# Shaping an antibody against a HicB-like antitoxin

The target, a bacterial HicB-like antitoxin domain protein: MRYLVVIEKSQTGYSTYSPDVLGCVSTGATLEEVNQNMQEASEFHINGLIEEGLEIPKPSTYSAYVEVAA

The starting antibody Fv: VH: EVQLVQSGAEVKKPGASVKVSCKASGYTFTDYRMHWVRQAPGQGLEWIGYIYPKSGRTTYRRKFQGRVTMTADTSTSTVYMELSSLRSEDTAVYYCARLDPFEYAFDYWGQGTLVTVSS VL: DVQVTQSPSSLSASVGDRVTITCRSSQSLSFFGNPDSLSWYLHKPGKAPQLLIYEASTRASGVPDRFSGSGSGTDFTLTISSLQPEDFATYYCQQYLWPSSTFGQGTKVEIK

The two are predicted to dock like this:
Amino acid sequence: MRYLVVIEKSQTGYSTYSPDVLGCVSTGATLEEVNQNMQEASEFHINGLIEEGLEIPKPSTYSAYVEVAA
Amino acid sequence: EVQLVQSGAEVKKPGASVKVSCKASGYTFTDYRMHWVRQAPGQGLEWIGYIYPKSGRTTYRRKFQGRVTMTADTSTSTVYMELSSLRSEDTAVYYCARLDPFEYAFDYWGQGTLVTVSS
Amino acid sequence: DVQVTQSPSSLSASVGDRVTITCRSSQSLSFFGNPDSLSWYLHKPGKAPQLLIYEASTRASGVPDRFSGSGSGTDFTLTISSLQPEDFATYYCQQYLWPSSTFGQGTKVEIK
Repeated sequence: MRYLVVIEKSQTGYSTYSPDVLGCVSTGATLEEVNQNMQEASEFHINGLIEEGLEIPKPSTYSAYVEVAA
Repeated sequence: EVQLVQSGAEVKKPGASVKVSCKASGYTFTDYRMHWVRQAPGQGLEWIGYIYPKSGRTTYRRKFQGRVTMTADTSTSTVYMELSSLRSEDTAVYYCARLDPFEYAFDYWGQGTLVTVSS
Repeated sequence: DVQVTQSPSSLSASVGDRVTITCRSSQSLSFFGNPDSLSWYLHKPGKAPQLLIYEASTRASGVPDRFSGSGSGTDFTLTISSLQPEDFATYYCQQYLWPSSTFGQGTKVEIK
């Protein structure tokens, strides 16, 4: 199962979250590191949902880019 | 019932190492990260890092990189924190604490282990 | 690292007083749609810390409703609406932005 992850540049590197997996936020100094950290945080959260018998969120968020003249 | 039981107090000399244990019970040991937090006399709480027992993966606060090693023994549901090259400022009570996957907070703590570093 | 700074460092209060402690983060803890990962703990000498509030404003199980948390982004507040004898302790805020965490320096609440 795949979830959209949003990556934002921060003062110390990068921060990430997923619109479909609320409560999961991670940081990292590089894009590679923050992606790895988000993978681990998401698995921890989802495994917690499974252990508690709670509903697993379904991926429902998509991304797109728009081009604007500026 | 979740319980975290730590090893007893230690007295060490500067330059030595100490290894503190934390035995977990009442939950699936390999599913939860175990964190370590310390408090020196007259000081606040200081986060050290964590271990993920399932994989052995660790993350340490930069200040402790190179001096701290965390390991886990899944057969005994026990995590260990070893701190080397001890200095007097390492005198503290050391706590293990379990991270909750929803709260992102420490819901259960060990009783604490006093480590005293003195010449 | 993300730093959190508490104010005041200590305060004196009487039973029944309203007590307010603030915590400021060096970077925003707010991410679209996510709860702010800011927690509050109570700590007494000789005991392990006790979780009071998580996600900025959610009381942990068994915590009396006189404890409340508020705030978002970089500024957070713990309020004790009517201080009780068992509430004289040191309070810590904590941020958790995976993979790491930091604690505030603590606020000691003493009996006047």

The site combines a target helix, carrying Phe44 and the acidic Glu40, Glu43, Glu51 and Glu52, with strands around Tyr17 and Thr27. Antibody residues are marked HC (heavy chain) or LC (light chain) and numbered sequentially along each chain; unmarked residues are the target's. All structures and outcomes here are computed predictions, untested by experiment.

## The CDR3 loops and their neighbours

What does HC Phe102Tyr do? The phenylalanine lies against His45, Gly48, Leu49 and Glu52. Predicted binding is weaker, and the mutant cannot be placed reliably. The added hydroxyl may suit this largely nonpolar patch poorly.

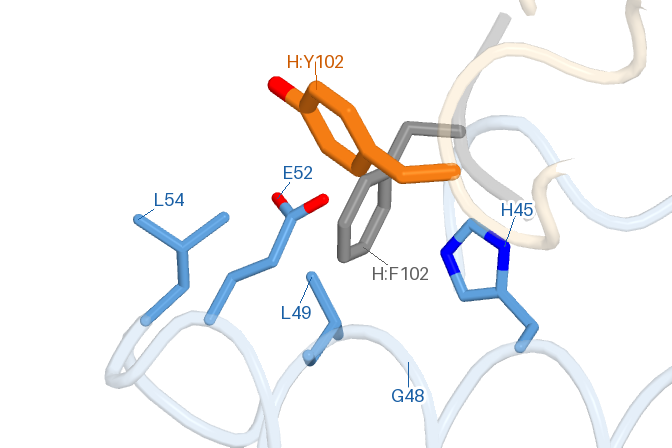
HC Phe102Tyr, with the old side chain gray, the new one orange, and target residues including His45, Leu49 and Glu52 blue. In every panel, a dashed line is a polar contact in that particular model; the text goes by what most predictions agree on, which may be fewer bonds.

How does HC Arg57Asn fare with LC Phe31Leu/Asn34Leu? The arginine forms a salt bridge with Glu40, the phenylalanine touches Ser15, Tyr17 and Val25, and LC Asn34 hydrogen-bonds to the Gly23 backbone. Predicted affinity decreases. With no dependable model of the complex, the cause stays open.

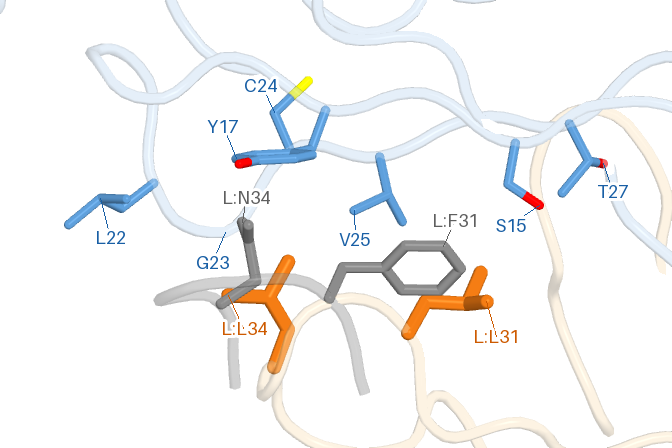
LC Phe31Leu/Asn34Leu beside Tyr17, Gly23 and Val25.

What about HC Pro101Ser? The proline rests on Phe44 and Gly48, and its backbone bonds to His45. The substitution is predicted to weaken binding. Its contacts are uncertain, but serine may offer too little hydrocarbon to cover the helix.

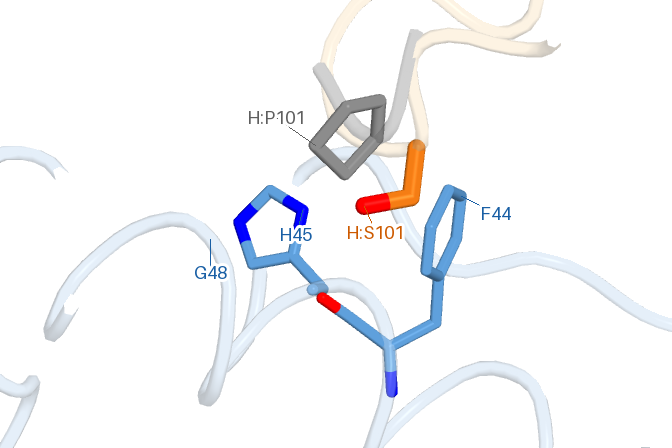
HC Pro101Ser, overlaid on the earlier pose, near Phe44, His45 and Gly48.

What happens when HC Phe102Tyr joins LC Trp98Asn/Pro99His? The phenylalanine covers the patch around Leu49. The tryptophan reaches Ser26, Asn37, Glu40, Ala41 and Phe44, and the proline meets Asn37. This mutant is expected to be a weaker binder and has no trustworthy pose. Losing the large ring could contribute, though the tyrosine is already unfavorable alone.

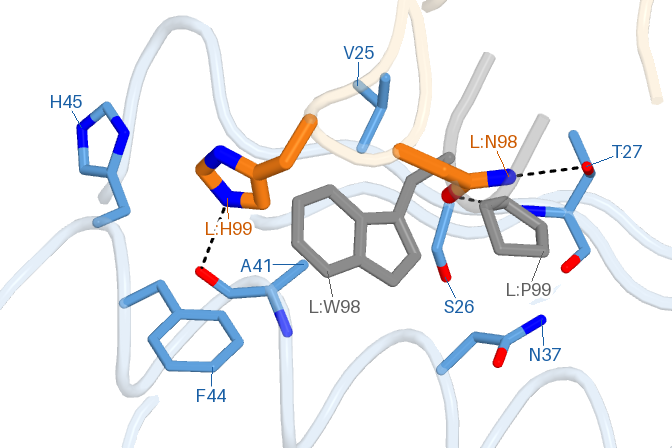
LC Trp98Asn/Pro99His near Thr27, Asn37 and Phe44.

And HC Arg33Gln with LC Asn34Phe/Leu97Tyr? The arginine touches Phe44, the asparagine Leu22, Gly23 and Val25, and the leucine Val25 and Thr27. Predicted binding is weaker, with a placement too uncertain to explain why. The starting design remains the running best.

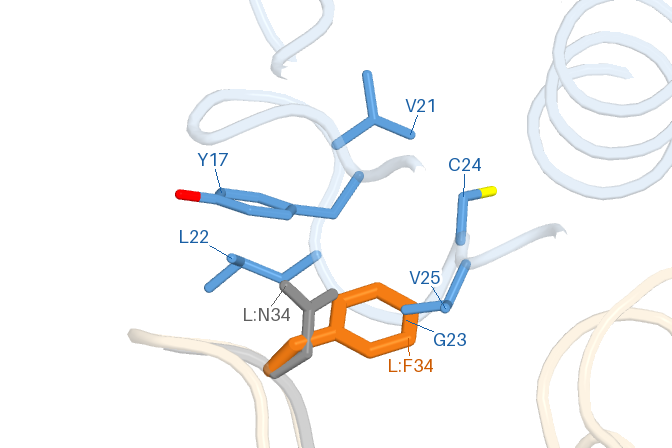
LC Asn34Phe, overlaid on the earlier pose, by Leu22, Gly23 and Val25.

## The helix from Phe44 to Glu52

What does HC Arg33Ile do alone? The arginine leans on Phe44 without a salt bridge to the target. Predicted affinity increases, and this becomes the running best. Isoleucine keeps the Phe44 contact, HC Tyr50 gains a hydrogen bond to Glu40, and HC Tyr52 settles against Glu40 and Phe44, although HC Tyr32 loses its bond to Glu51. A compact nonpolar side chain probably suits the target's ring and lets its neighbours approach.

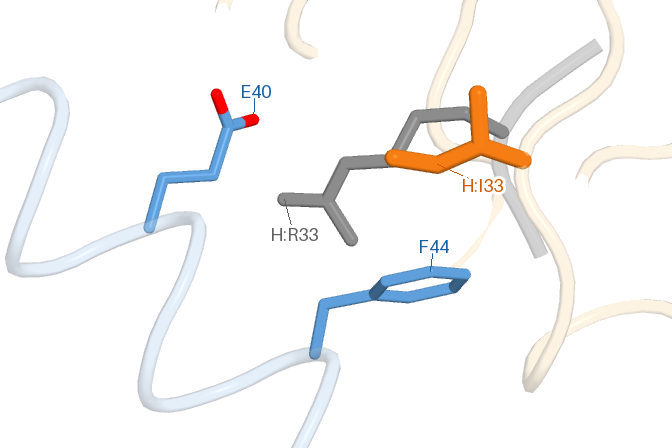
HC Arg33Ile beside Glu40 and Phe44.

How does HC Asp31His/Asp100Ser with LC Phe31Leu compare? HC Asp31 sits near the equally negative Glu51, HC Asp100 grazes Phe44, and the phenylalanine lies on Ser15, Tyr17 and Val25. The combination is predicted to strengthen binding and is carried forward. Histidine touches Asn47 and hydrogen-bonds to Glu51, while serine and leucine make only faint contact. Relief of charge repulsion is a plausible reason, but no substitution is tested separately.

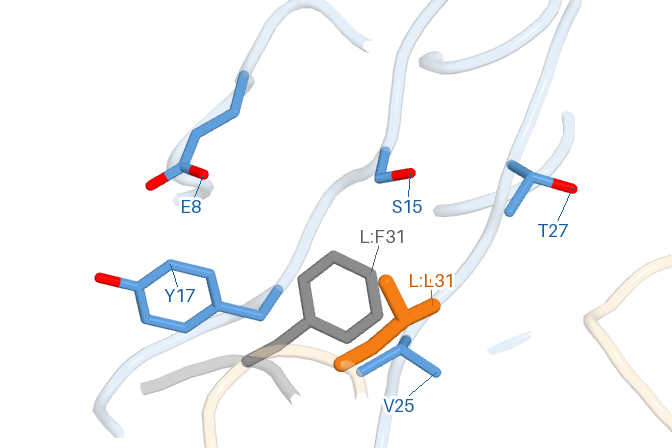
LC Phe31Leu near Ser15, Tyr17 and Val25.

What follows from HC Thr28Ser/Tyr32Gly/Pro101Lys? The threonine hydrogen-bonds to Glu51, the tyrosine rests against it, and the proline covers Phe44 and Gly48. Predicted binding is stronger, making this the running best. Serine retains a bond to Glu51, glycine only skims Phe44, and lysine crosses Gly48 to form salt bridges with Glu51 and Glu52. Unlike serine at that position, lysine offers both a hydrocarbon stem and a complementary charge, which may help, though the substitutions share the result.

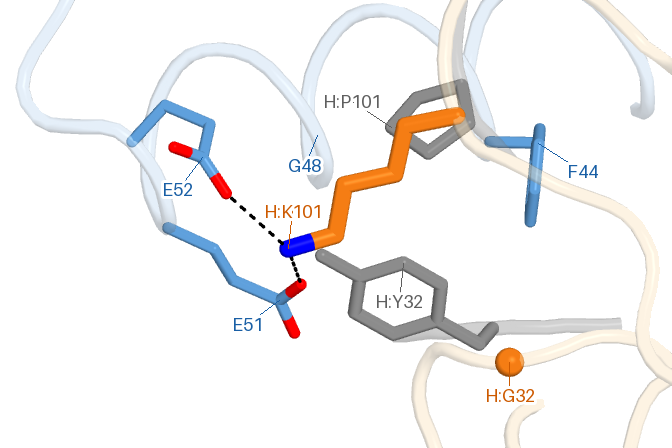
HC Tyr32Gly/Pro101Lys with Phe44, Gly48, Glu51 and Glu52.

Where does HC Lys101Arg/Phe102Leu with LC Leu97Lys lead? HC Lys101 pairs with Glu51 and Glu52, HC Phe102 spans a patch from His45 to Leu54, and LC Leu97 hardly reaches Thr27. Predicted affinity is about the same, so the running best stays. Arginine keeps the Glu51 bridge, leucine covers less of the patch, and the new lysine meets Thr27. Added LC contacts with Tyr17, Gly23 and Val25 may offset the losses.

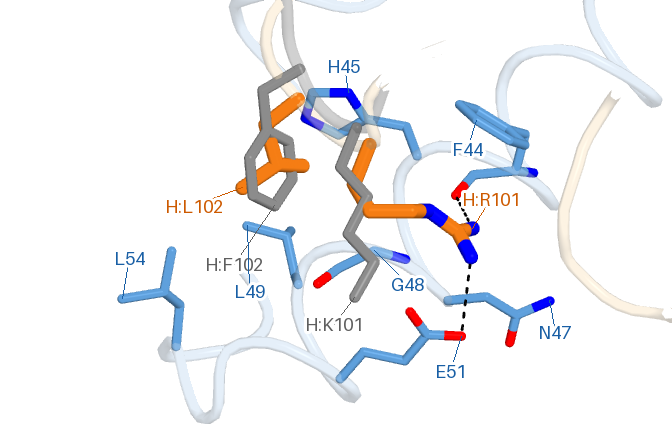
HC Lys101Arg/Phe102Leu near His45, Gly48, Leu49 and Glu51.

## Around Glu40 and the adjoining strands

What is the effect of LC Trp98Leu? The tryptophan lies between Ser26 and the helix residues Asn37, Glu40, Ala41 and Phe44, with backbone hydrogen bonds to Thr27. Predicted affinity decreases. Leucine preserves those backbone bonds but loses the packing and a hydrogen bond to Glu40, suggesting that the broad indole ring itself matters.

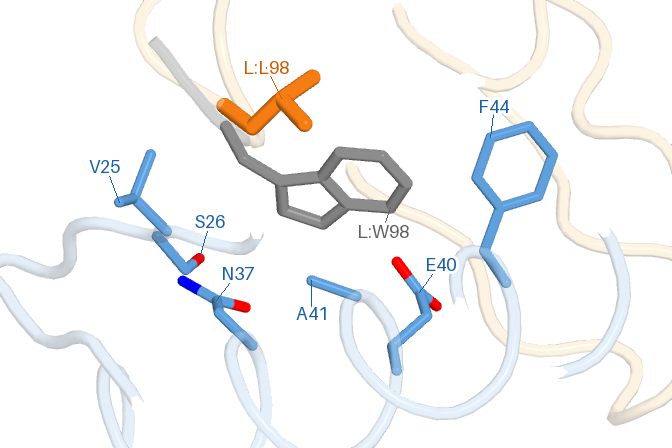
LC Trp98Leu among Ser26, Asn37, Glu40, Ala41 and Phe44.

How about HC Arg57Leu? In the running best, the arginine touches Gln36 and hydrogen-bonds to its backbone. The mutant is expected to be a weaker binder. Leucine merely brushes Gln36 and Glu40, so this position probably benefits from a long hydrogen-bond donor.

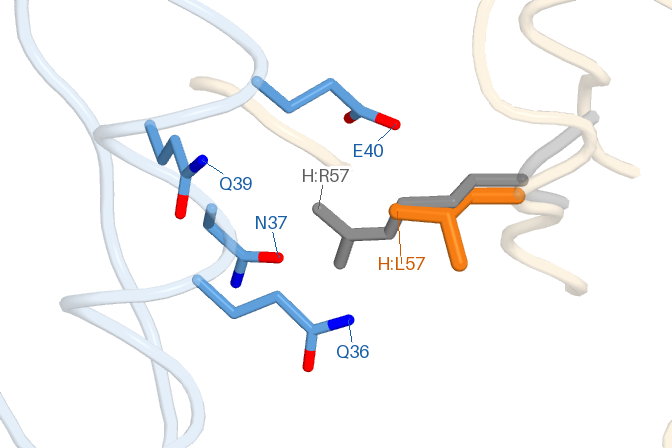
HC Arg57Leu beside Gln36 and Glu40.

What does HC Ser28Asn/Gly32Trp/Tyr50Asn bring? The serine bonds to Glu51, the glycine grazes Phe44, and the tyrosine both presses on and bonds to Glu40. Predicted binding is much weaker. HC Asn50 has no lasting target contact, the other new residues make only glancing ones, and HC Lys101 loses its salt bridges. The bulky tryptophan may displace that lysine, compounding the loss at Glu40.

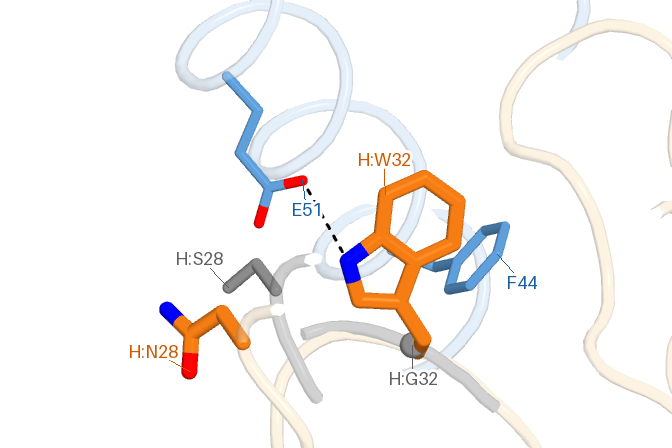
HC Ser28Asn/Gly32Trp near Phe44 and Glu51.

What of HC Tyr50Gln/Tyr104Met with LC Gln27Ser? HC Tyr50 bonds to Glu40, HC Tyr104 touches Phe44 and bonds to His45, and LC Gln27 scarcely meets Thr12. The set is predicted to weaken binding. Methionine stays against Phe44, but the new glutamine and serine find no steady partner. The missing tyrosine hydrogen bonds are a likely factor.

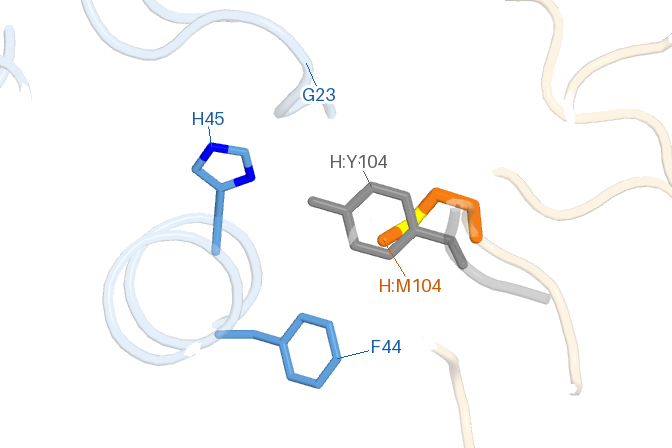
HC Tyr104Met with Gly23, Phe44 and His45.

How does LC Phe32Val/Trp98Phe/Pro99Gln turn out? LC Phe32 covers Glu8, Ser15, Thr16 and Tyr17, the tryptophan links strand and helix, and the proline touches Asn37. Predicted affinity decreases sharply. Valine retains only Tyr17, and LC Phe98 holds the helix but loses Ser26 and the Thr27 backbone bonds. Glutamine's new bonds to Ser26 and Glu40 apparently cannot make up for the reduced hold on the strands.

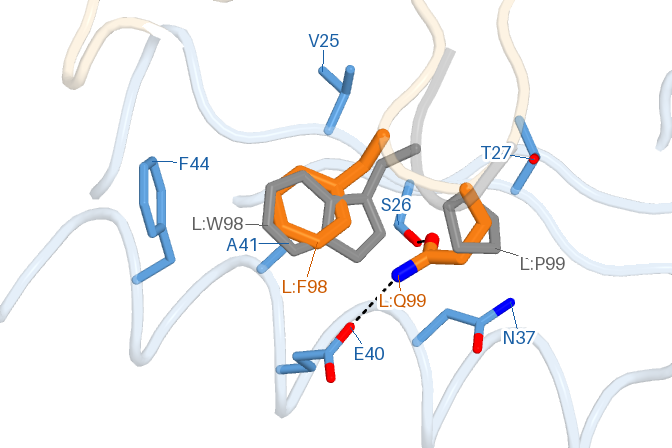
LC Trp98Phe/Pro99Gln near Ser26, Thr27, Glu40 and Phe44.

## The rim near Glu51

What happens with HC His31Tyr/Ile33Pro/Phe102Pro? The histidine touches Asn47 and bonds to Glu51, the isoleucine meets Phe44, and the phenylalanine covers the Leu49 patch. Predicted binding is weaker. Tyrosine rests on Phe44 and Glu51 without the bond, HC Pro33 keeps Phe44, and HC Pro102 just grazes Glu52. Uncovering the patch is probably part of the cost.

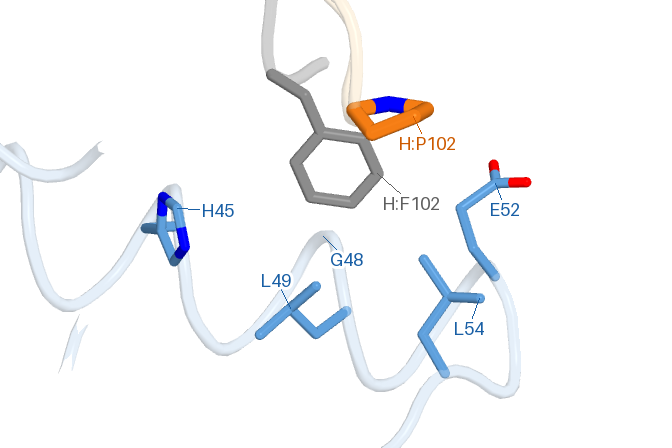
HC Phe102Pro beside His45, Leu49, Glu52 and Leu54.

What does HC Ser28Tyr do? The serine hydrogen-bonds to Glu51. Predicted binding is essentially unchanged, and the running best keeps serine. Tyrosine only brushes Glu51, while HC Tyr52 gains contact with Glu43. The lost bond seems either minor or compensated.

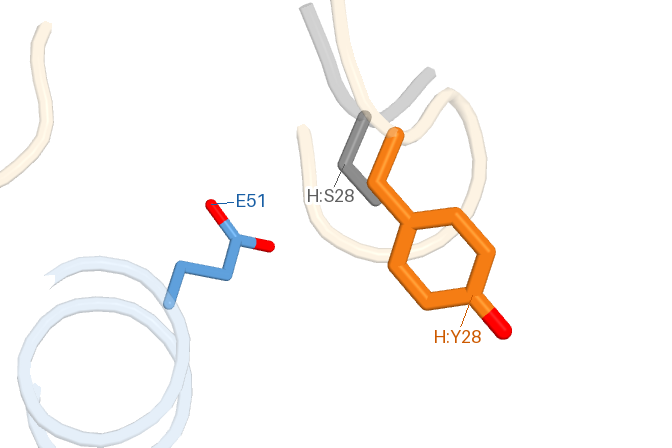
HC Ser28Tyr beside Glu51.

## The whole interface

The overall best design carries HC Thr28Ser/Asp31His/Tyr32Gly/Arg33Ile/Asp100Ser/Pro101Lys and LC Phe31Leu. It is expected to be a much stronger binder than the start, and its interface is modelled with confidence.

Its sequences: VH: EVQLVQSGAEVKKPGASVKVSCKASGYSFTHGIMHWVRQAPGQGLEWIGYIYPKSGRTTYRRKFQGRVTMTADTSTSTVYMELSSLRSEDTAVYYCARLSKFEYAFDYWGQGTLVTVSS VL: DVQVTQSPSSLSASVGDRVTITCRSSQSLSLFGNPDSLSWYLHKPGKAPQLLIYEASTRASGVPDRFSGSGSGTDFTLTISSLQPEDFATYYCQQYLWPSSTFGQGTKVEIK

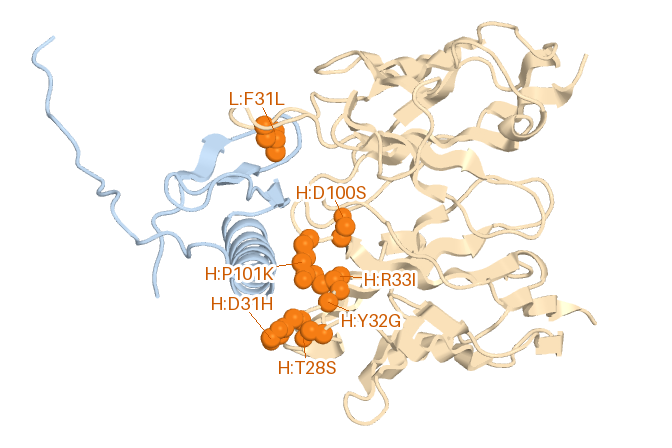
The final complex, with the target pale blue, the antibody pale orange and the substituted side chains as orange spheres.

The predictions favor nonpolar cover for the helix: isoleucine at HC 33 against Phe44, phenylalanine at HC 102 around Leu49, and tryptophan at LC 98 between helix and strand. The acidic residues are best met by positive charge or hydrogen-bond donors, such as lysine at HC 101, histidine at HC 31 and tyrosine at HC 50, while arginine at HC 57 reaches Gln36. Tyrosine at HC 104 and phenylalanine at LC 32 also appear worth keeping, though their evidence, like much of the rest, comes from combined substitutions.

The predictions argue against shrinking LC Trp98 or HC Arg57, adding a hydroxyl to HC Phe102, and placing serine at HC 101. Less directly, they discourage negative charge near Glu51 and bulk at HC 32 alongside HC Lys101.